# Fitting an antibody to ribonuclease P protein component 1

How does an antibody grip a surface where charged and oily side chains lie side by side? This site on archaeal ribonuclease P protein component 1 mixes both kinds across strands, loops and a short helix, and covering a charge means stripping away some of its water.

Target sequence: MKKRDFMRGEFIGLEVEVISSNHPGYIGLKGRIVDETKNTLRIEKNGVEKIIPKAGNEFMFTLNNEKIKIRGDEIQFRPEDRIKKIR

Starting antibody Fv: VH: EVQLVQSGAEVKKPGSSVKVSCKASGYTFDDYTIHWVRQAPGQGLEWIGEIVPKKGVTKYNQKFKDRATLTVDKSTSTAYMELSSLRSEDTAVYYCARLDEWSEYDPLDVWGQGTLVTVSS VL: DIQMTQSPSSVSASVGDRVTITCKASQSVTDFFAWYQQKPGKSPKLLIYKLSTLQSGVPSRFSDSGSGTDFTLTISSLQPEDFATYFCQQSFLPPFTFGGGTKVEIK

Predicted starting complex, target first:
Amino acid sequence: MKKRDFMRGEFIGLEVEVISSNHPGYIGLKGRIVDETKNTLRIEKNGVEKIIPKAGNEFMFTLNNEKIKIRGDEIQFRPEDRIKKIR
Amino acid sequence: EVQLVQSGAEVKKPGSSVKVSCKASGYTFDDYTIHWVRQAPGQGLEWIGEIVPKKGVTKYNQKFKDRATLTVDKSTSTAYMELSSLRSEDTAVYYCARLDEWSEYDPLDVWGQGTLVTVSS
Amino acid sequence: DIQMTQSPSSVSASVGDRVTITCKASQSVTDFFAWYQQKPGKSPKLLIYKLSTLQSGVPSRFSDSGSGTDFTLTISSLQPEDFATYFCQQSFLPPFTFGGGTKVEIK
Repeated sequence: MKKRDFMRGEFIGLEVEVISSNHPGYIGLKGRIVDETKNTLRIEKNGVEKIIPKAGNEFMFTLNNEKIKIRGDEIQFRPEDRIKKIR
Repeated sequence: EVQLVQSGAEVKKPGSSVKVSCKASGYTFDDYTIHWVRQAPGQGLEWIGEIVPKKGVTKYNQKFKDRATLTVDKSTSTAYMELSSLRSEDTAVYYCARLDEWSEYDPLDVWGQGTLVTVSS
Repeated sequence: DIQMTQSPSSVSASVGDRVTITCKASQSVTDFFAWYQQKPGKSPKLLIYKLSTLQSGVPSRFSDSGSGTDFTLTISSLQPEDFATYFCQQSFLPPFTFGGGTKVEIK
């Protein structure tokens, strides 16, 4: 799947890992996306939730056993706007 | 209970170094980052940097990058902050504080009691 | 660096008063924001962070509001133990800067 096509898709339910961050404590945090705002992803692991800003973070998403690396700055839209505006 | 207990007050001469310890108890040391913050007399709070105990990875306020060194000893659940080339303006109370890597908005939920470092000739 | 501008620098108030403290960020910090209380000679204590999540043992008379750049701490009915200095902090981007503080004093 092309990166652009992925970025126009639904993120809720996908596994994600933070692979690079301005917050060193975020690196390696991994969970399932349960909510998204313009500026944040909410991930869950073992009943605990974390809100991670899109800005300053690089993410590895997993969809259908495919891994896709995306900078949070590239997806800094509300979900409904992201689907329309990413070309 | 959850505690961060810091080493005692120190008096230092300009140009020397200080190393402040912060011993953690009552929680899993590897699950929290340790932050260092200082407060000069009558002044506000200034963030120095952070260390991730699990990996030893650090981030520094650029102001301190060349003088501050953050380390941990996981076997004793103790964090250390070393500040070199001390000046009189480094006189402050130095605090350690923890942050749960899985907290929602990264608050510093537990603080050490503070360590007064006085730099005078 | 994100500057946190806190006002007022001090407030004189009586027991029972409503006290409002504001904090402005030089750029959006979204909801990555917290308030701390510091009594004389003591370390700061986490008071409240976004979504009005009170730290354990913090009275319900403390509340916060705002998002992005403008944040407010409110003490609905000031008690004798609330005379302290209050600090805001952003946790969005390093360095994790604090506001200059607001000292709440007895009138």

All structures and binding changes here are computational predictions, not experimental observations. Numbering is sequential along each chain, not by an antibody scheme. Binder residues are marked heavy-chain or light-chain, and each trial modifies the incumbent, the best design so far.

## The light-chain edge and the CDR-H3 backbone

Trial 1. Light-chain Thr30 only grazes target Asn39. After Thr30→Glu, does the antibody bind more or less avidly?

Result: More avidly, the model suggests, and the swap is kept. Glu30 hydrogen-bonds to target Asn39 and lies against Asn39 and Thr40, probably thanks to its longer reach. Heavy-chain Lys55 also gains a hydrogen bond to the backbone of target Ile27.

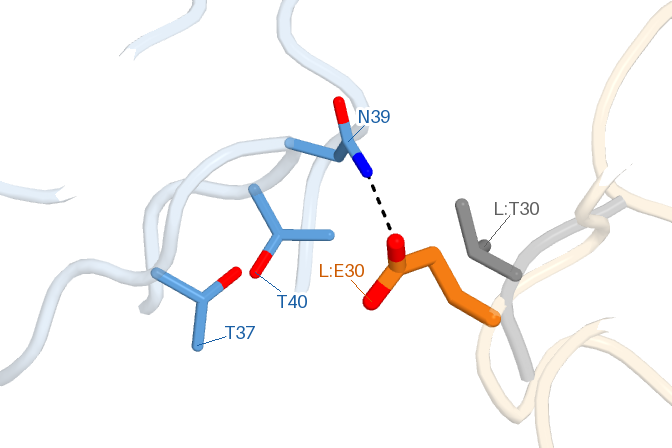
Light-chain Thr30→Glu beside target Asn39 and Thr40, with the old side chain gray, the new one orange and target residues blue. Each close-up shows one of several predicted models, with close polar atoms joined by dashes; the text follows the consensus of the predictions, so the two can differ.

Trial 2. Heavy-chain Glu101 rests on target Gly25 and makes a backbone hydrogen bond to Lys50. Does Glu101→Ile hurt or help binding?

Result: It is predicted to help, and joins the incumbent. Ile101 keeps the backbone bond and now meets target Leu29, which plausibly prefers a hydrocarbon neighbour to an acid.

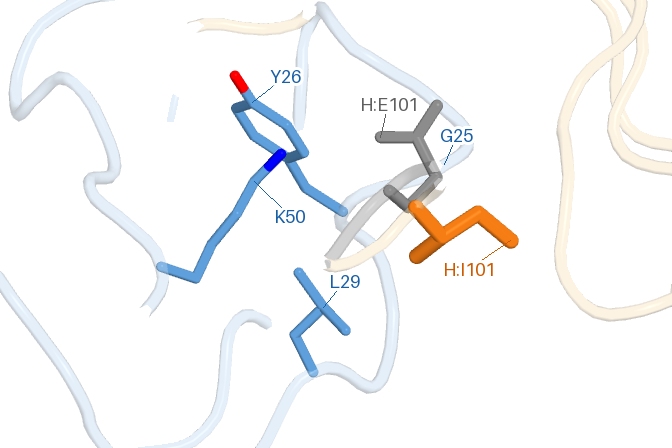
Heavy-chain Glu101→Ile with target Gly25, Leu29 and Lys50.

Trial 3. Heavy-chain Ser103 hydrogen-bonds through its backbone to target Lys50. Does Ser103→Ala make the binder less effective?

Result: No; predicted binding is about equal, so the incumbent stays. The bond survives, and heavy-chain Glu104 adds a backbone-to-backbone bond with target Ile51. The serine hydroxyl seems dispensable.

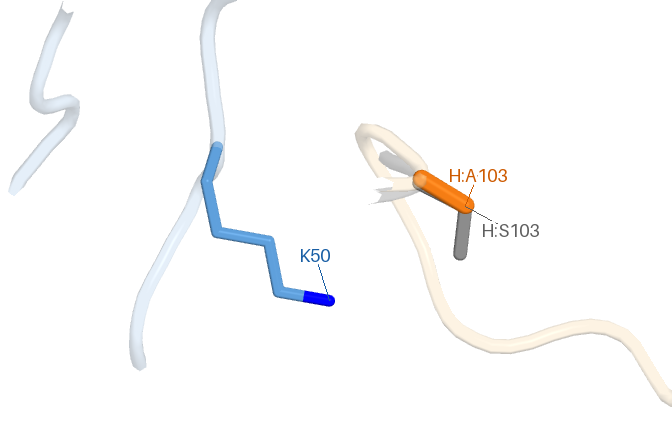
Heavy-chain Ser103→Ala with target Lys50.

## Around the target's short helix

Trial 4. Heavy-chain Lys55 brushes target Ile27. Heavy-chain Asp106 packs against and hydrogen-bonds to target Tyr26, and forms a salt bridge with Lys50. Light-chain Glu30 engages target Asn39 and Thr40. After Lys55→Ile, Asp106→Glu and Glu30→Leu, is binding more or less avid?

Result: Less avid, by prediction, and the swaps are dropped. Ile55 rests on target Ile27, Glu106 keeps the aspartate's partners and adds a hydrogen bond to His23, and Leu30 retains only packing against Asn39. Target His23 also trades its bond with light-chain Phe92 for one with heavy-chain Glu50. These mixed changes point to no single cause.

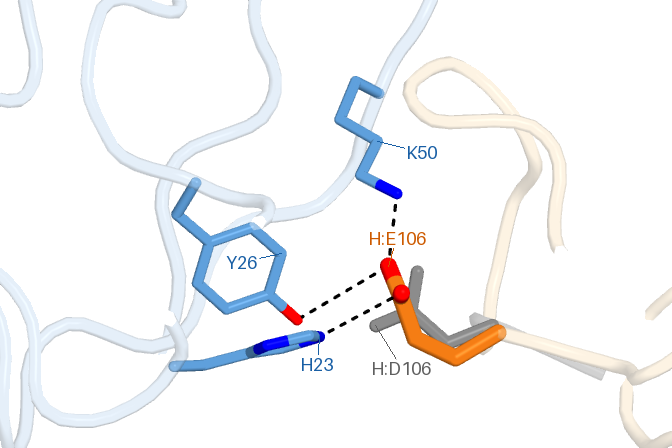
Heavy-chain Asp106→Glu with target His23, Tyr26 and Lys50.

Trial 5. Heavy-chain Val52 sits against target Pro24. Would you say Val52→Tyr hurts or helps?

Result: It helps predicted binding and is carried forward. Tyr52 covers both Pro24 and Gly25, while heavy-chain Lys55 settles on target Ile27 and heavy-chain Ile101 on Gly25. Glycine has no side chain, which probably leaves room for a broad ring against the helix.

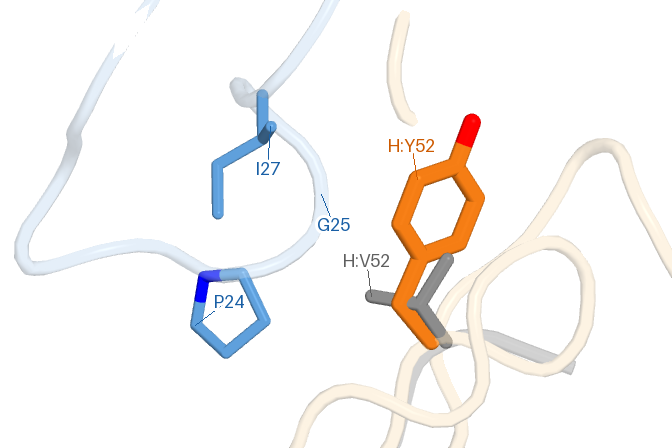
Heavy-chain Val52→Tyr with target Pro24, Gly25 and Ile27.

Trial 6. Heavy-chain Ile101 contacts target Gly25, Leu29 and Lys50, heavy-chain Asp106 holds Tyr26 and Lys50, and light-chain Leu93 skims Asn22 and His23. Do Ile101→Val, Asp106→Leu and Leu93→Ser render the binder less effective?

Result: Yes, far less in the model, which finds no reliable docking arrangement. Losing the aspartate's charge is a plausible cause, but this trial does not isolate it.

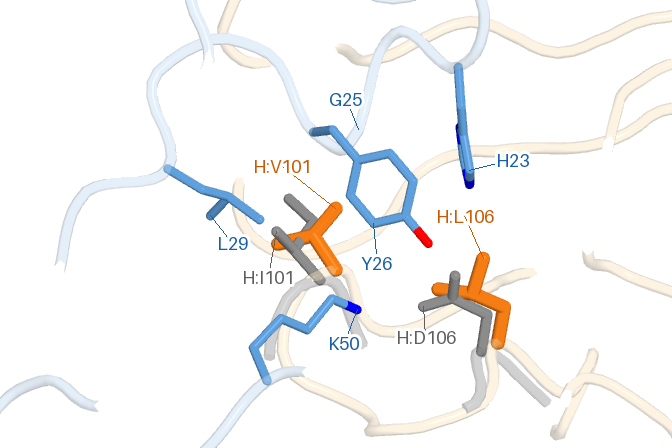
Heavy-chain Ile101→Val and Asp106→Leu with target Gly25, Tyr26, Leu29 and Lys50.

Trial 7. Heavy-chain Thr33 just reaches target Gly25, heavy-chain Asp106 bonds to Tyr26 and Lys50, and light-chain Phe32 covers Ile51 and Pro53. After Thr33→Ser, Asp106→Phe and Phe32→Leu, does the antibody bind more or less avidly?

Result: Far less avidly, it is predicted, and the complex is too uncertain to read for contacts. Removing the acid, the light-chain ring or both could be responsible.

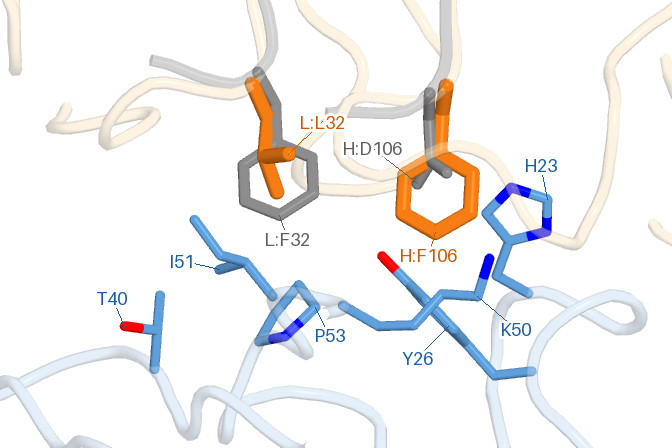
Heavy-chain Asp106→Phe and light-chain Phe32→Leu with target Tyr26, Lys50, Ile51 and Pro53.

Trial 8. Heavy-chain Tyr52 and Val57 share target Pro24, Tyr52 also covers Gly25, and heavy-chain Ile101 meets Gly25, Leu29 and Lys50. Do Tyr52→Leu, Val57→Ala and Ile101→Phe hurt or help?

Result: They hurt predicted binding greatly, and the antibody cannot be placed with confidence. The smaller side chains may uncover the helix, or phenylalanine may crowd it.

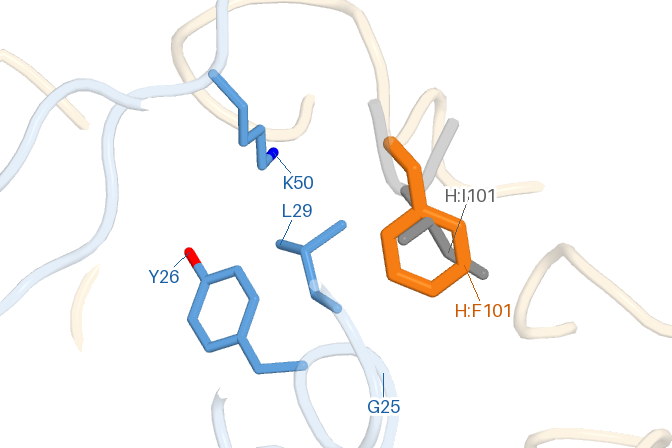
Heavy-chain Ile101→Phe with target Gly25, Tyr26, Leu29 and Lys50.

Trial 9. Heavy-chain Lys55 lies along target Ile27. Does Lys55→Glu make the binder less effective?

Result: Yes, the computed binding is weaker. Glu55 makes no lasting target contact. Lysine's hydrocarbon stem probably suits Ile27 better than a shorter, acidic side chain does.

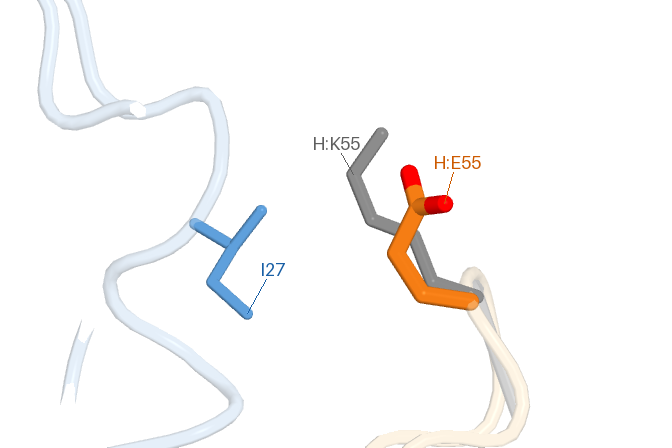
Heavy-chain Lys55→Glu with target Ile27.

## CDR-H3 charges and CDR-L3

Trial 10. Heavy-chain Glu104 forms a salt bridge with target Arg42, touches Ile51 and sits near the like-charged Glu49. Light-chain Glu30 engages target Asn39 and Thr40, and light-chain Ser91 grazes His23. After Glu104→Leu, Glu30→Leu and Ser91→Tyr, is binding more or less avid?

Result: Far less avid, according to the model. Leu104 packs against target Glu49, Lys50 and Ile51, Leu30 touches Asn39, and Tyr91 finds no steady partner. Packing of heavy-chain Lys55 on target Ile27 and of light-chain Pro94 on His23 is lost. The new packing may not repay the missing salt bridge, though the other swaps could contribute.

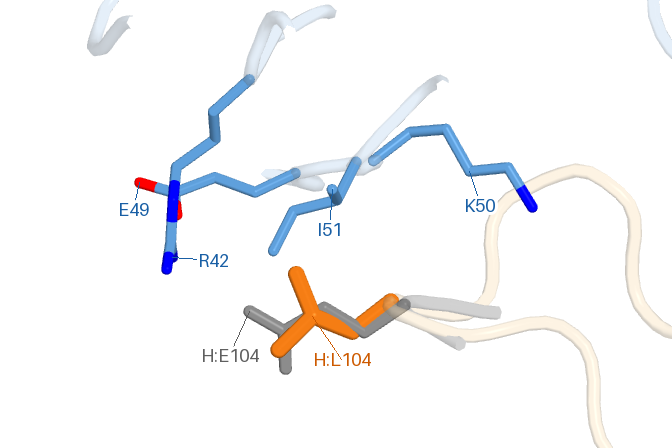
Heavy-chain Glu104→Leu with target Arg42, Glu49, Lys50 and Ile51.

Trial 11. Heavy-chain Ile101 packs against target Gly25 and Leu29, heavy-chain Glu104 pairs with Arg42, and light-chain Pro94 rests on Asn22 and His23. Do Ile101→Gln, Glu104→Gly and Pro94→Gln hurt or help?

Result: They are predicted to hurt badly. Gln101 hydrogen-bonds to the backbone of target Gly25, and Gln94 to His23 and the Asn22 backbone. However, the salt bridge and position 101's contact with Leu29 vanish. Heavy-chain Trp102 loses target Ile43 and Lys45, and heavy-chain Lys55 loses Ile27. The added hydrogen bonds apparently cannot compensate.

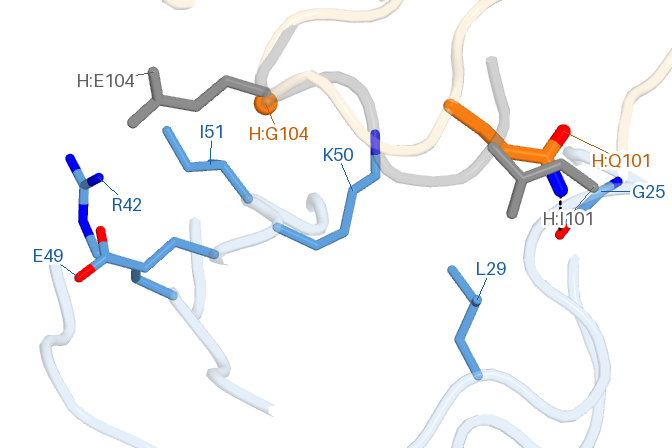
Heavy-chain Ile101→Gln and Glu104→Gly with target Gly25, Leu29, Arg42 and Lys50.

Trial 12. Light-chain Phe92 leans on target Pro53 and hydrogen-bonds through its backbone to His23. Does Phe92→Asn render the binder less effective?

Result: No; it is modelled as about equally effective, and the incumbent stays. The backbone bond persists, while the Pro53 contact goes and light-chain Glu30 loses target Thr40. This ring seems to add little.

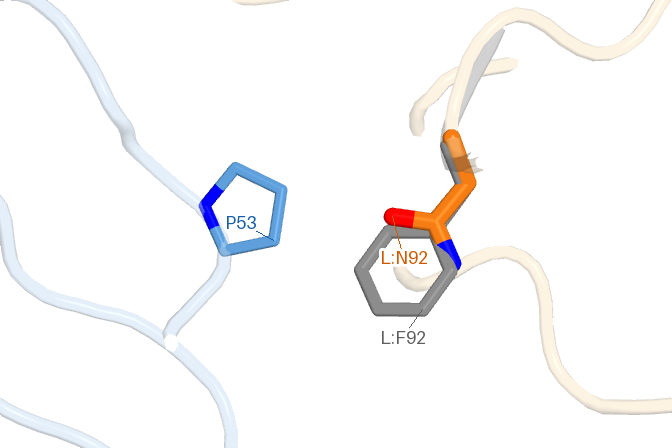
Light-chain Phe92→Asn with target Pro53.

Trial 13. Heavy-chain Asp106 links target Tyr26 and Lys50. After Asp106→Tyr alone, does the antibody bind more or less avidly?

Result: Far less avidly, by prediction, with no trustworthy bound structure. A bulky neutral ring cannot form the salt bridge and may not fit. Loss of this aspartate could likewise account for trials 6 and 7.

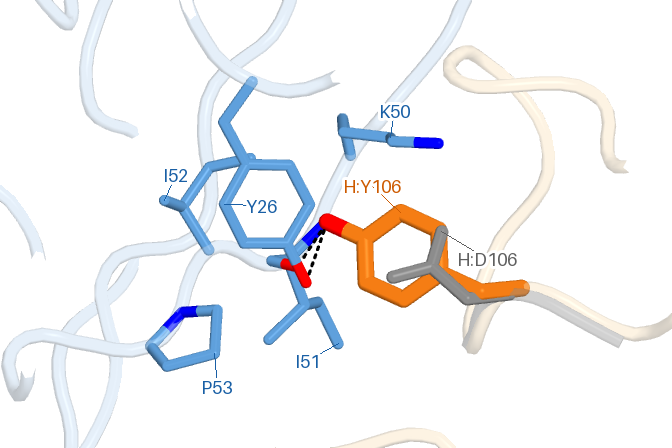
Heavy-chain Asp106→Tyr with target Tyr26, Lys50 and Ile51.

## The rim and the target's strands

Trial 14. Heavy-chain Lys55 touches target Ile27, light-chain Glu30 engages Asn39 and Thr40, and light-chain Leu51 has no stable target contact. Do Lys55→Leu, Glu30→Leu and Leu51→Thr hurt or help?

Result: They help predicted binding, and all three enter the incumbent. Leu55 lies on target Ile27, Leu30 keeps only packing against Asn39, and Thr51 still lacks a steady contact. Heavy-chain Lys59 gains target Asn22, while heavy-chain Glu104 loses Ile51 and light-chain Pro94 loses His23. Leucine may suit the oily Ile27, but the contacts do not clearly explain the gain. No swap is isolated, and Leu30 also appears in losing trials 4 and 10.

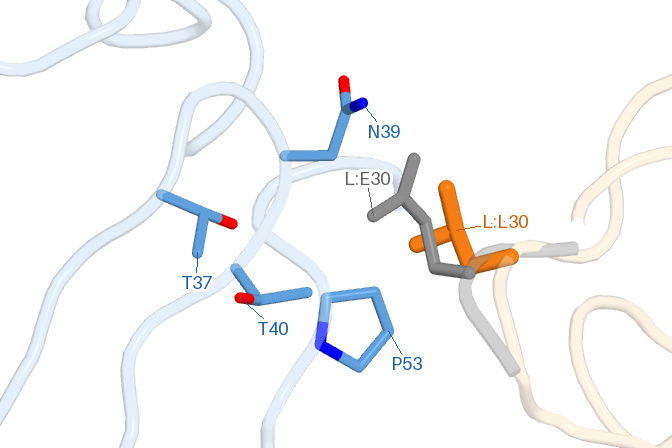
Light-chain Glu30→Leu with target Asn39, Thr40 and Pro53.

Trial 15. Heavy-chain Tyr52 covers target Pro24 and Gly25, heavy-chain Trp102 spreads across the strands, and heavy-chain Glu104 pairs with Arg42. Do Tyr52→Asp, Trp102→Phe and Glu104→Ser make the binder less effective?

Result: Yes, far less in the prediction, which yields no dependable complex. Helix packing, strand packing and the salt bridge probably suffer together.

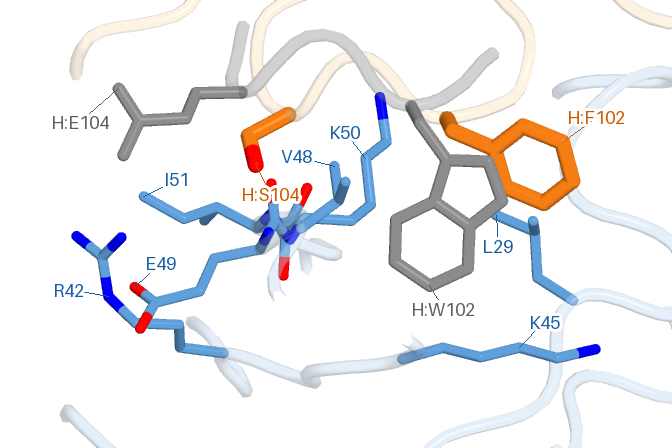
Heavy-chain Trp102→Phe and Glu104→Ser, laid onto the earlier design's pose, with target Leu29, Arg42, Lys45 and Glu49.

Trial 16. Heavy-chain Trp102 contacts target Leu29, Ile43, Lys45, Val48, Glu49 and Lys50. After Trp102→Tyr, is binding more or less avid?

Result: Less avid, the model indicates. Tyr102 retains only Val48. Heavy-chain Ile101 shifts from target Leu29 to Tyr26, and heavy-chain Glu104 gains packing on Ile51 and a backbone bond to Lys50. A single ring appears too small for this patch.

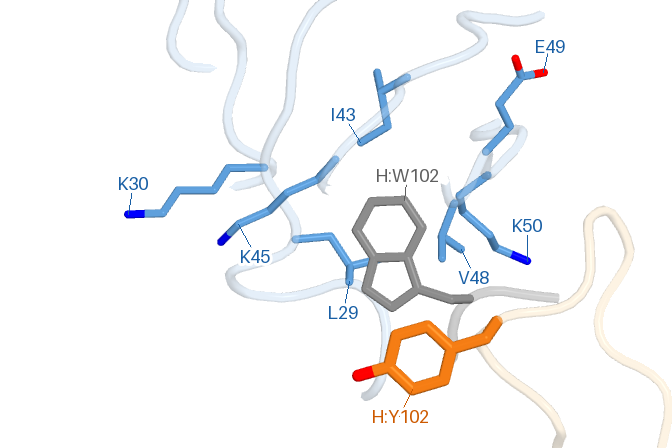
Heavy-chain Trp102→Tyr with target Leu29, Ile43, Lys45 and Val48.

## The whole interface

The best design is that of trial 14, predicted to bind far better than the start. It carries heavy-chain Val52→Tyr, Lys55→Leu and Glu101→Ile, with light-chain Thr30→Leu and Leu51→Thr.

Final design: VH: EVQLVQSGAEVKKPGSSVKVSCKASGYTFDDYTIHWVRQAPGQGLEWIGEIYPKLGVTKYNQKFKDRATLTVDKSTSTAYMELSSLRSEDTAVYYCARLDIWSEYDPLDVWGQGTLVTVSS VL: DIQMTQSPSSVSASVGDRVTITCKASQSVLDFFAWYQQKPGKSPKLLIYKTSTLQSGVPSRFSDSGSGTDFTLTISSLQPEDFATYFCQQSFLPPFTFGGGTKVEIK

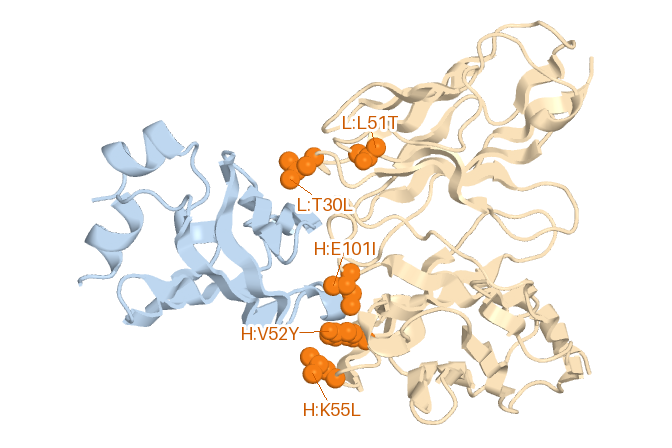
The final complex, target pale blue and binder pale orange, with side chains that differ from the start as orange spheres.

What does this target want from a binder? The predictions favor heavy-chain Trp102 spread over the strands and a short acid, heavy-chain Asp106, between target Tyr26 and Lys50. Heavy-chain Glu104 opposite target Arg42 also looks worth keeping, though that evidence comes only from combined swaps.

Near the helix, they favor an aromatic ring at heavy-chain 52, a branched hydrocarbon at heavy-chain 101 and, less certainly, a nonpolar surface at heavy-chain 55. Heavy-chain 103 and light-chain 92 bond through their backbones and tolerate the swaps tried, while light-chain 30 holds either glutamate or leucine in improved designs.

They disfavor replacing heavy-chain Asp106 with a bulky neutral residue, shrinking heavy-chain Trp102, and placing acids beside target Ile27 or Leu29.